The target was the CATRA-Associated Small Protein domain-containing protein from Frankia.

Target sequence: MHFGGGMIDEQIREEALDVLHSALDWETTPGIWSRVSRTLQSLQLAVDAEDSGAVKELTRVLEDLRLDSGRGNDAGKDSGTKATGVVRERLTDTIHKLGK

Starting minibinder: SNLSSLSIEEIVDQAWDRFVEILKELLKKRKEEGGGKPVTVSVTFIDQNGEERTVTMRVPPNAKRSYPAELPKFERIVEKLLSQ

Folding the sequences together gives this model.
């Protein structure tokens, strides 16, 4: 066992955590939240597999979903909500999983 | 059973959940035994038109490096099929 959790590249882990923490403040549509929720599930599996490349790629997928959440579009910002229920719980679980 | 009235998101979620379960099983097996053979995974679901669709994906032999990265590809394939 090497430093517990040292199997994922530290910079990749930090980048993922940055995006995940920002996602707590995203406001978007239920359709986008569904896609976020699925991506978070994938990310948890990537952490379980200790697959830094997958973590990096899935972080990029989340960043793409942030762009779809209306950061560059006023309509998306007004019509969206923050993560709730199961999606918010999955988001926080993923943050804790990566922080270990 | 066959709910042709499901929304696109519900159909994607259903197909996704089945694929994730298969990948979790593969990851559990690899964690216990270290490594594995390439596996072809097929997921069958009913689309919004009531037609049976199948998505087939090859899971690489060293899934530790690739399993979760295949999930977004699966999602896009399903979404593309449903947009027809």
């Amino acid at each position: 066992m090497h430093f517990g959790g040292g199997m994922i590249d530290e910079q990749i882990r930090e980048e993922a955590l940055d995006v995940l923490h920002s996602a707590l403040d995203w406001e978007t549509t239920p359709g986008i939240w569904s896609r976020v929720s699925r991506t978070l599930q994938s990310l948890q599996l990537a952490v379980d597999a200790e697959d830094s490349g997958a973590v990096k790629e899935l972080t990029r997928v989340l960043e793409d979903l942030r762009l779809d959440s209306g950061r560059g579009n006023d309509a998306g910002k007004d019509s969206g909500t923050k993560a709730t229920g199961v999606v918010r719980e999955r988001l926080t679980d993923t943050i804790h999983k990566l922080g270990k | 059973s066959n709910l042709s009235s499901l929304s696109i998101e519900e159909i994607v979620d259903q197909a996704w959940d089945r694929f994730v379960e298969i990948l979790k099983e593969l990851l559990k097996k690899r964690k216990e035994e270290g490594g594995g053979k390439p596996v072809t995974v097929s997921v069958t679901f009913i689309d919004q038109n009531g037609e049976e669709r199948t998505v087939t994906m090859r899971v690489p032999p060293n899934a530790k490096r690739s399993y979760p990265a295949e999930l977004p590809k699966f999602e896009r394939i399903v979404e593309k099929l449903l947009s027809q």

All structures and effects on binding came from computation, and none was measured by experiment.

The first candidate carried E9P, replacing a glutamate in the binder's first helix that formed a salt bridge with target Arg38. The thing to know about E9P is that it weakened the predicted interaction. No reliable pose emerged, though proline, lacking a backbone NH, may have unsettled the start of the helix. The starting design remained the template for further replacements.

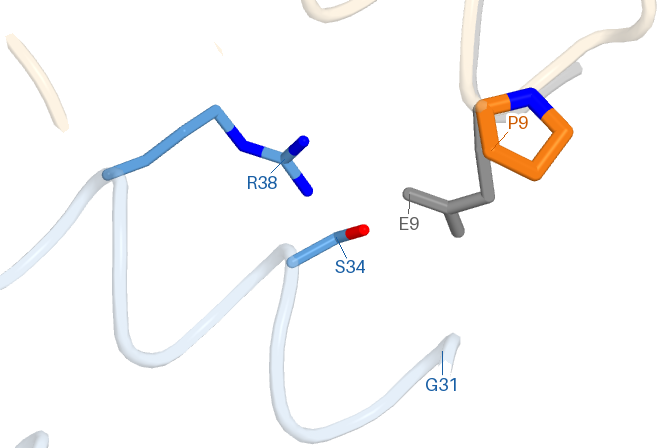
E9P near target Gly31, Ser34 and Arg38, with the old side chain gray, the new one orange and target residues blue. These views use one predicted model apiece and draw its polar contacts as dashes; the discussion ignores those that don't recur across predictions.

D13F and L71E replaced first-helix Asp13, salt-bridged to target Arg38, and second-helix Leu71, which rested on target Ser42. With this pair in place, the template was predicted to be by far the better binder. The candidate could not be placed with confidence. Losing a charge pair or burying a carboxylate could each have been responsible.

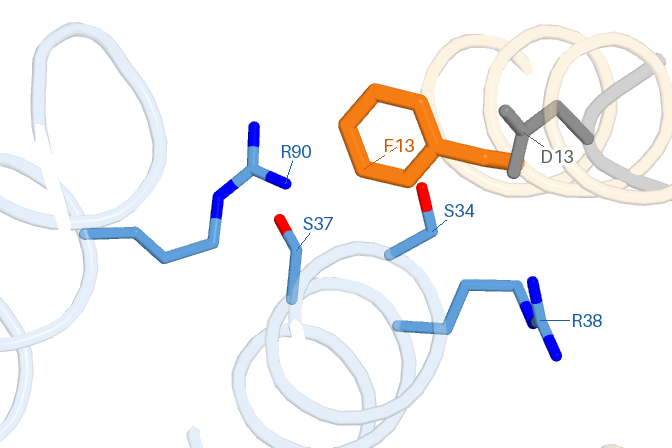
D13F with target Ser34, Ser37, Arg38 and Arg90.

V12A shortened a first-helix valine that lay against target Arg38. It seemed from the model that this variant bound less strongly than the template. Its pose was uncertain, but alanine was probably too small to support the arginine's aliphatic stem.

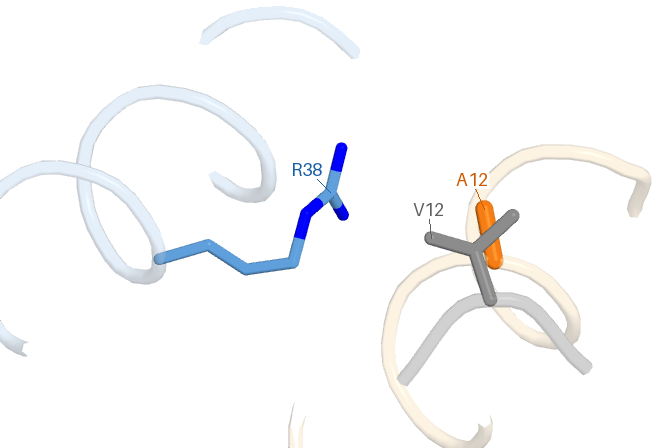
V12A beside target Arg38.

P72M replaced a second-helix proline touching target Leu58 and Val61. The computed consequence was that binding improved, and this candidate became the template. Met72 kept only the Val61 contact, while binder Ser66 settled against target Leu45 and Ala46 and binder Pro68 left Leu45. Removing proline may have let the helix and preceding loop sit more comfortably.

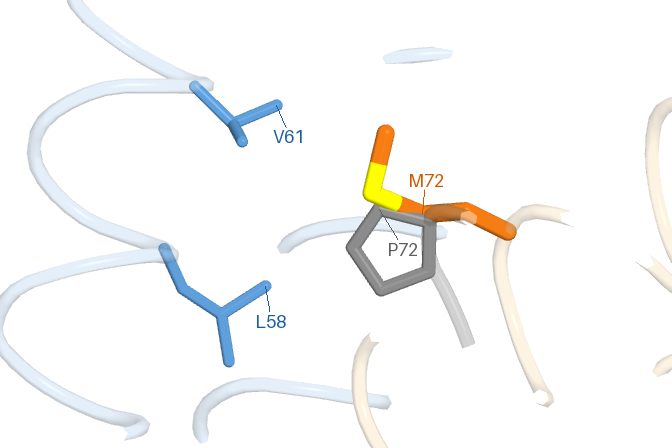
P72M with target Leu58 and Val61.

D13E and E75I altered two salt-bridge partners of target Arg38, of which second-helix Glu75 also packed against it. The variant's predicted affinity sank far below the template's. Glu13 only grazed target Ser34, and Ile75 kept the packing without the charge. Losing both bridges was the likely cost, though their shares could not be separated.

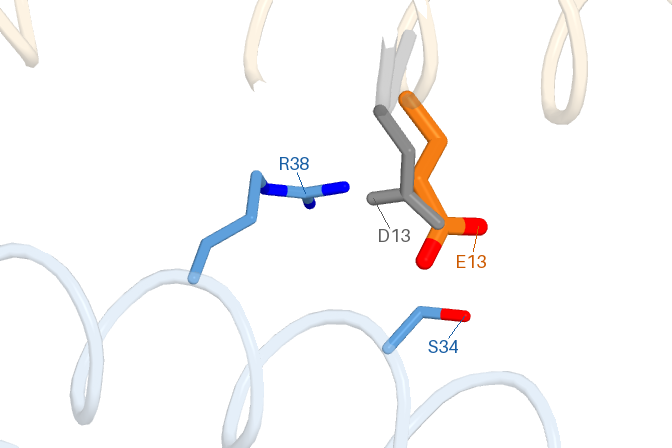
D13E near target Ser34 and Arg38.

V12P put proline in place of the valine resting on target Arg38. Under V12P, modelled binding was far worse. Pro12 held no stable contact, binder Glu9 lost its bridge to Arg38, and binder Ser66 lost target Leu45 and Asp51, although binder Leu27 reached target Asp48 and Ala49. A distorted helix probably shifted the whole interface.

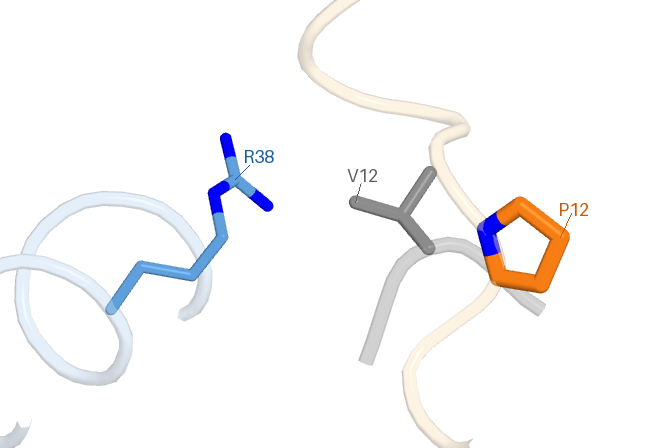
V12P beside target Arg38.

L71V shortened the leucine lying on target Ser42. The main point about L71V was that it weakened the computed interaction. Val71 scarcely reached Ser42, suggesting that leucine's extra length was needed to fill the gap.

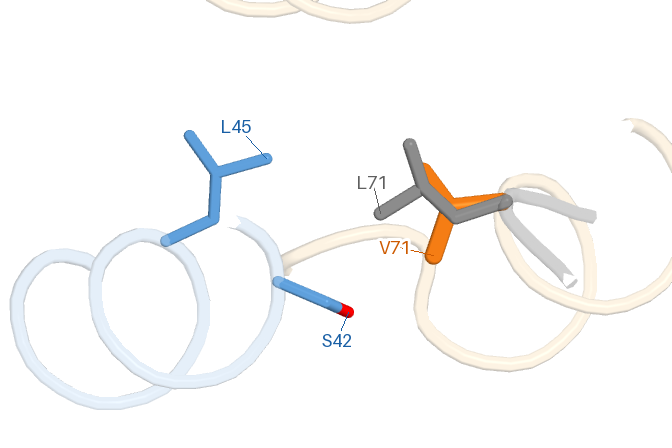
L71V with target Ser42 and Leu45.

S7T changed a loop serine with no lasting target contact, and W16F a first-helix tryptophan that packed against target Arg38 and Gln41 and hydrogen-bonded to the latter. Once both went in, the template was outperformed in the prediction, so both were kept. Thr7 stayed off the target, while Phe16 retained the packing without the hydrogen bond. A smaller ring apparently sufficed, but neither replacement could be credited alone.

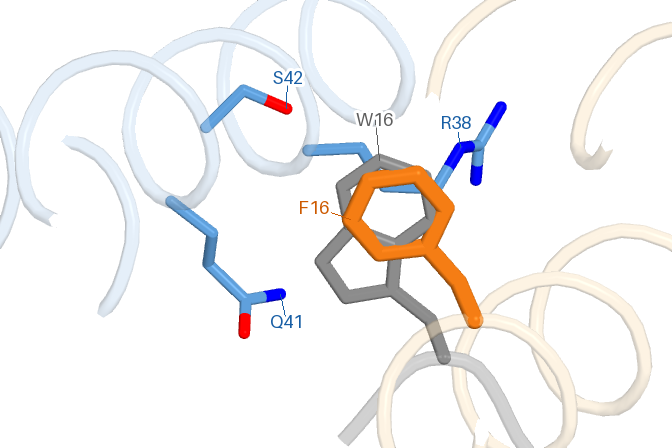
W16F with target Arg38, Gln41 and Ser42.

E9D, K24H and K64E came together. Glu9 had touched target Ser34 and bridged to Arg38, while first-helix Lys24 brushed target Leu45 and loop Lys64 brushed target Asp51. In the model, this variant seemed to bind about as strongly as the template, which was retained. Asp9 kept only Ser34, His24 packed against Leu45, and Glu64 remained at the fringe of Asp51. The effects may have been small or may have cancelled.

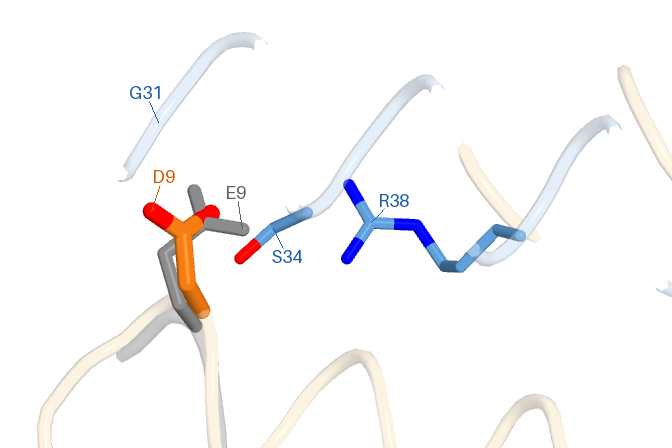
E9D, from the triple replacement, near target Gly31, Ser34 and Arg38.

E9D was then made alone, shortening the same partner of target Ser34 and Arg38. Its consequence was improved predicted binding, and it was carried forward. Asp9 lay against Ser34 without the salt bridge, so the contacts did not explain the gain, although aspartate often suits a helix's first turn. By inference, K24H and K64E together had offset the benefit.

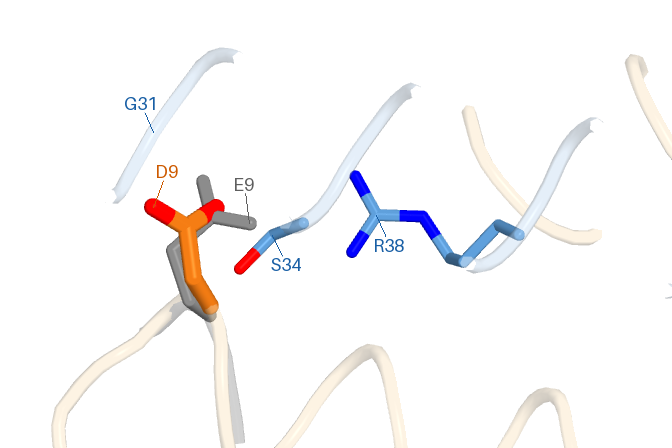
E9D alone, near target Gly31, Ser34 and Arg38.

L71F and E75V replaced the leucine on target Ser42 and the glutamate that both packed and paired with target Arg38. Expected affinity fell far below the template's. Phe71 reached target Leu45 as well as Ser42, but Val75 hardly met Arg38. The lost bridge was a plausible cause, though the bulkier ring might have contributed.

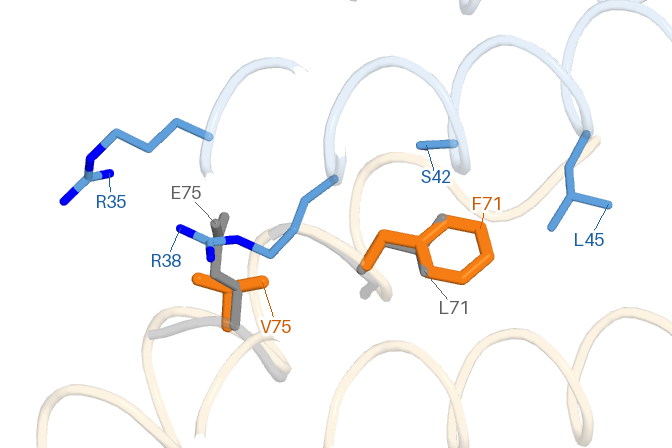
L71F and E75V with target Arg35, Arg38, Ser42 and Leu45.

K24R changed a lysine now resting on target Leu45, and E75F the glutamate paired with target Arg38. Under these replacements, computed binding was much worse. Arg24 kept Leu45 and bridged to target Asp48, but approached the like charge of target Lys97. Phe75 merely packed against Arg38, binder Glu79 lost its own bridge to it, and binder Asp9 left target Ser34. The new charge pair probably could not repay those losses.

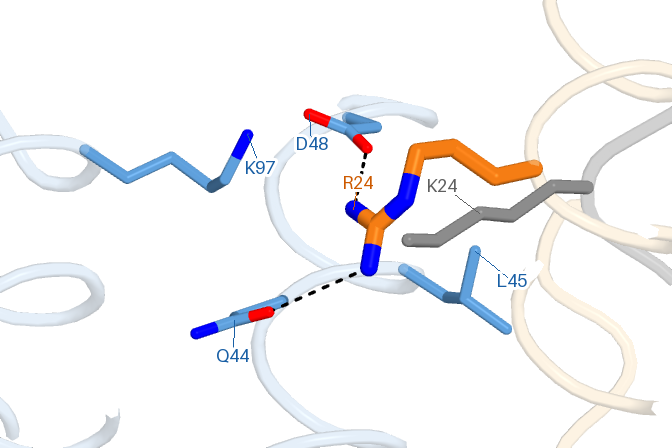
K24R with target Gln44, Leu45, Asp48 and Lys97.

R65E reversed the charge of a loop arginine that lightly touched target Asp51. What mattered about R65E was that it weakened the modelled interaction. Glu65 grazed target Ala49 instead. Binder Asp13, Lys24 and Leu27 gained contacts with target Ser34, Gln44 and Asp48, respectively, but some packing on target Leu45 and Ala54 was lost. Repulsion from the acidic patch around Asp51 may have displaced the loop.

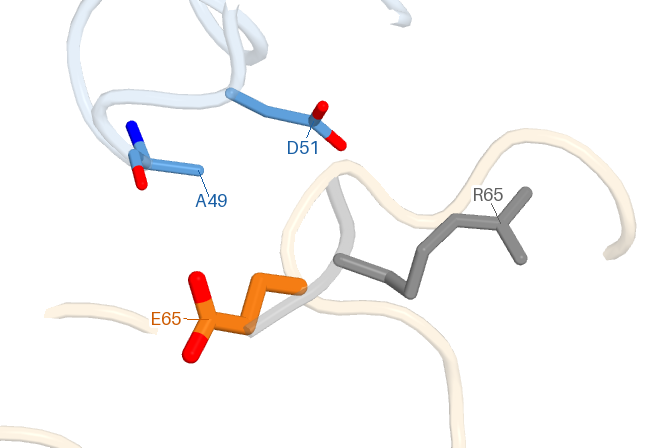
R65E near target Ala49 and Asp51.

D9E, D13Q and F16E changed the first helix's contact with target Ser34, its salt bridge to Arg38, and its ring against Arg38 and Gln41. This variant appeared, by prediction, to bind far less strongly than the template. No trustworthy pose was obtained. Undoing E9D, neutralizing Asp13 and exchanging a ring for a charge could all have hurt.

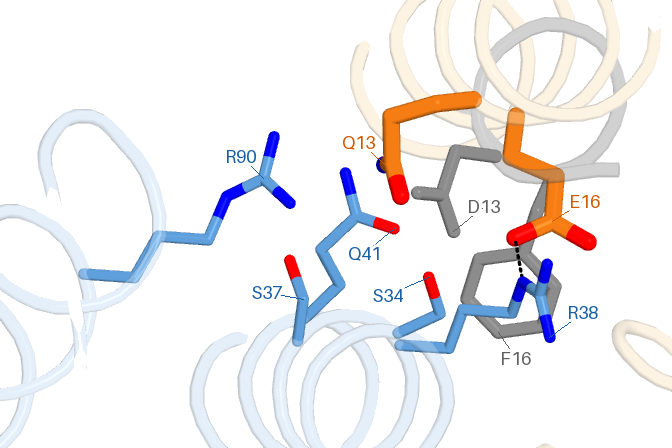
D13Q and F16E with target Ser34, Ser37, Arg38, Gln41 and Arg90.

K31Q replaced a first-helix lysine in marginal contact with target Asp48. The computed result was that binding held, and the template stayed unchanged. Gln31 had no persistent partner, suggesting that this peripheral contact had contributed little.

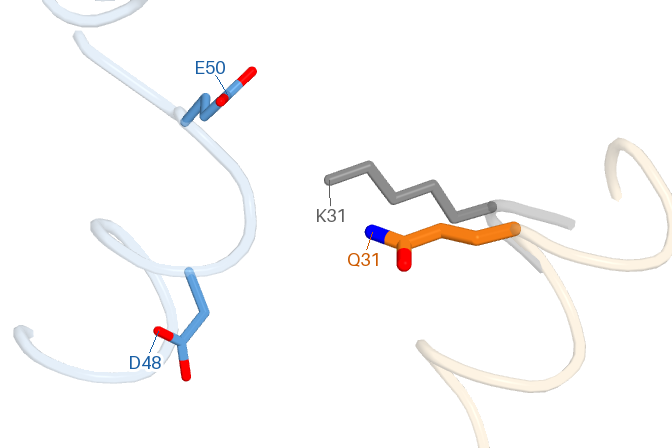
K31Q near target Asp48 and Glu50.

V12S and L27Y replaced first-helix hydrophobic residues lying on target Arg38 and Leu45, respectively. Predicted affinity dropped far below the template's. Ser12 only skimmed Arg38, and Tyr27 only skimmed target Asp48. Binder Ser66 also left Leu45, though binder Asp13 and Met72 gained target Ser34 and Glu57. Poorer nonpolar packing at both ends of the helix was the likely reason.

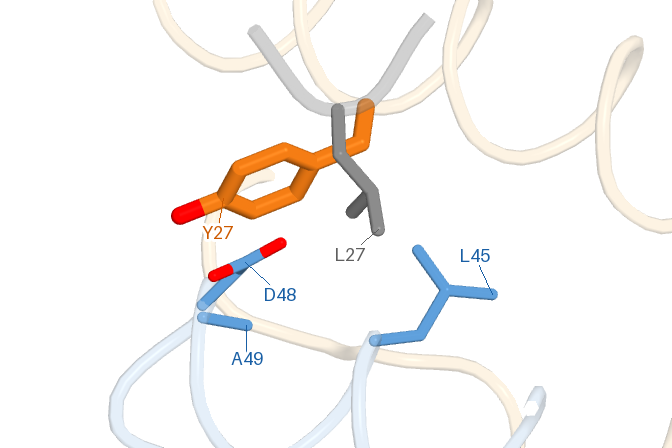
L27Y with target Leu45, Asp48 and Ala49.

D17S, P68V and I77E changed first-helix Asp17, hydrogen-bonded to target Gln41, and two second-helix residues: Pro68, on target Ala54, and Ile77, which had no steady partner. Under these replacements, modelled binding was better, and all three entered the template. Ser17 and Val68 kept the old contacts, and Glu77 stayed off the target. Binder Leu27 gained target Asp48, while binder Ser66 lost target Leu45. These small shifts did not explain the gain.

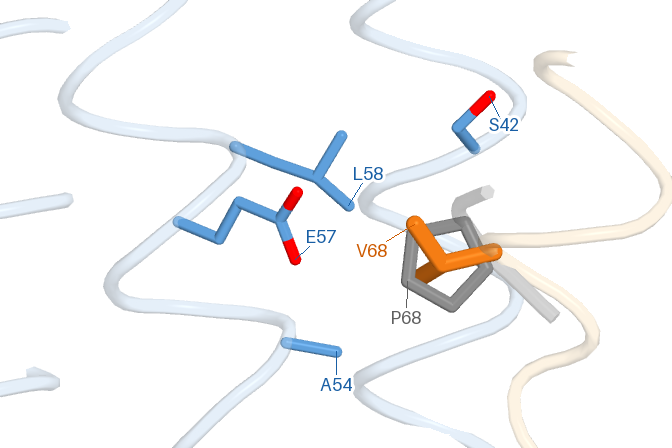
P68V with target Ser42, Ala54, Glu57 and Leu58.

L23E replaced a first-helix leucine that sat against target Leu45. The key finding was that it greatly weakened the predicted interaction. Glu23 still touched Leu45, and binder Val68 gained target Leu58, but binder Ser66 lost target Ala46 and Asp51. A carboxylate against a nonpolar side chain probably gave up water without compensation.

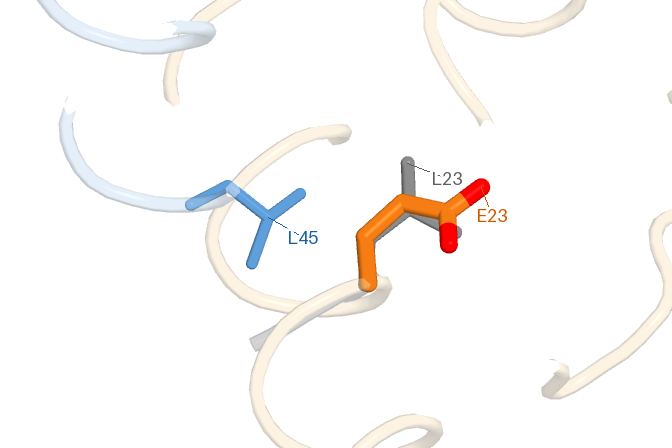
L23E beside target Leu45.

S66M replaced the loop serine that nestled against target Ala46 and Asp51 and hydrogen-bonded to the latter. With S66M made, the template was expected to remain the better binder. Met66 found no stable contact, although binder Val68 reached target Leu58. Methionine lacked the hydroxyl and was probably too large for the site.

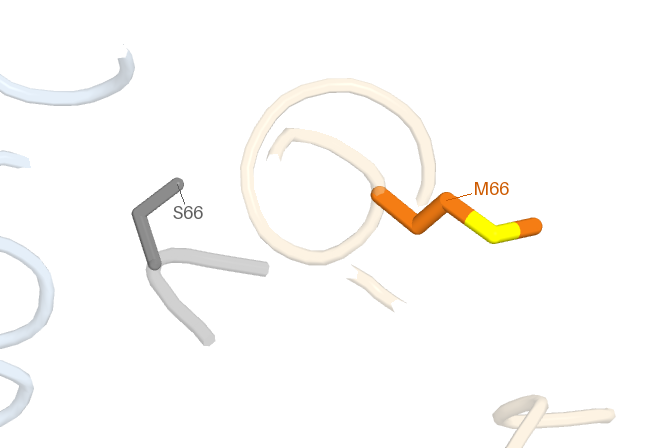
S66M, with the old binder laid onto the new pose and no target residue close enough to draw.

The best design carried S7T, E9D, W16F, D17S, P68V, P72M and I77E. It was predicted to bind far better than the starting design, with a confidently modelled interface.

Final sequence: SNLSSLTIDEIVDQAFSRFVEILKELLKKRKEEGGGKPVTVSVTFIDQNGEERTVTMRVPPNAKRSYVAELMKFEREVEKLLSQ

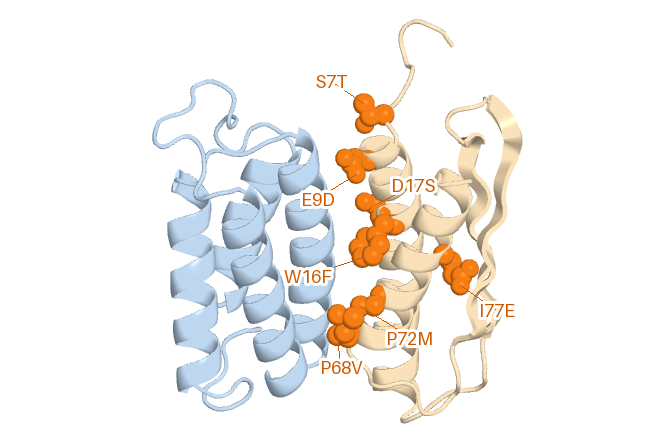
The final complex, with the target pale blue, the binder pale orange and side chains that differ from the start as orange spheres.

The predictions favored a binder that surrounded target Arg38 with both charge and packing. Binder Asp13, Glu75 and Glu79 supplied salt bridges, while Val12 and Phe16 supplied a branched hydrophobic side chain and an aromatic ring. Every candidate that changed Asp13 or Glu75 fared far worse, although each also carried other replacements. At binder position 9, a short aspartate against target Ser34 was preferred to glutamate, even without the salt bridge.

Farther along the target helix, the favored design met Gln41 with a small polar Ser17 and nonpolar Phe16 and Val20, Ser42 with the full length of Leu71, and Leu45 with hydrophobic Leu23 and Tyr67. In the binder loop, small, hydrogen-bonding Ser66 suited target Ala46 and Asp51, and in the second helix methionine was preferred to proline at 72. The predictions argued against proline at binder positions 9 and 12, smaller side chains at 12 and 71, negative charge at 23 and 65, bulk at 66, and stripping the acidic cluster from around target Arg38.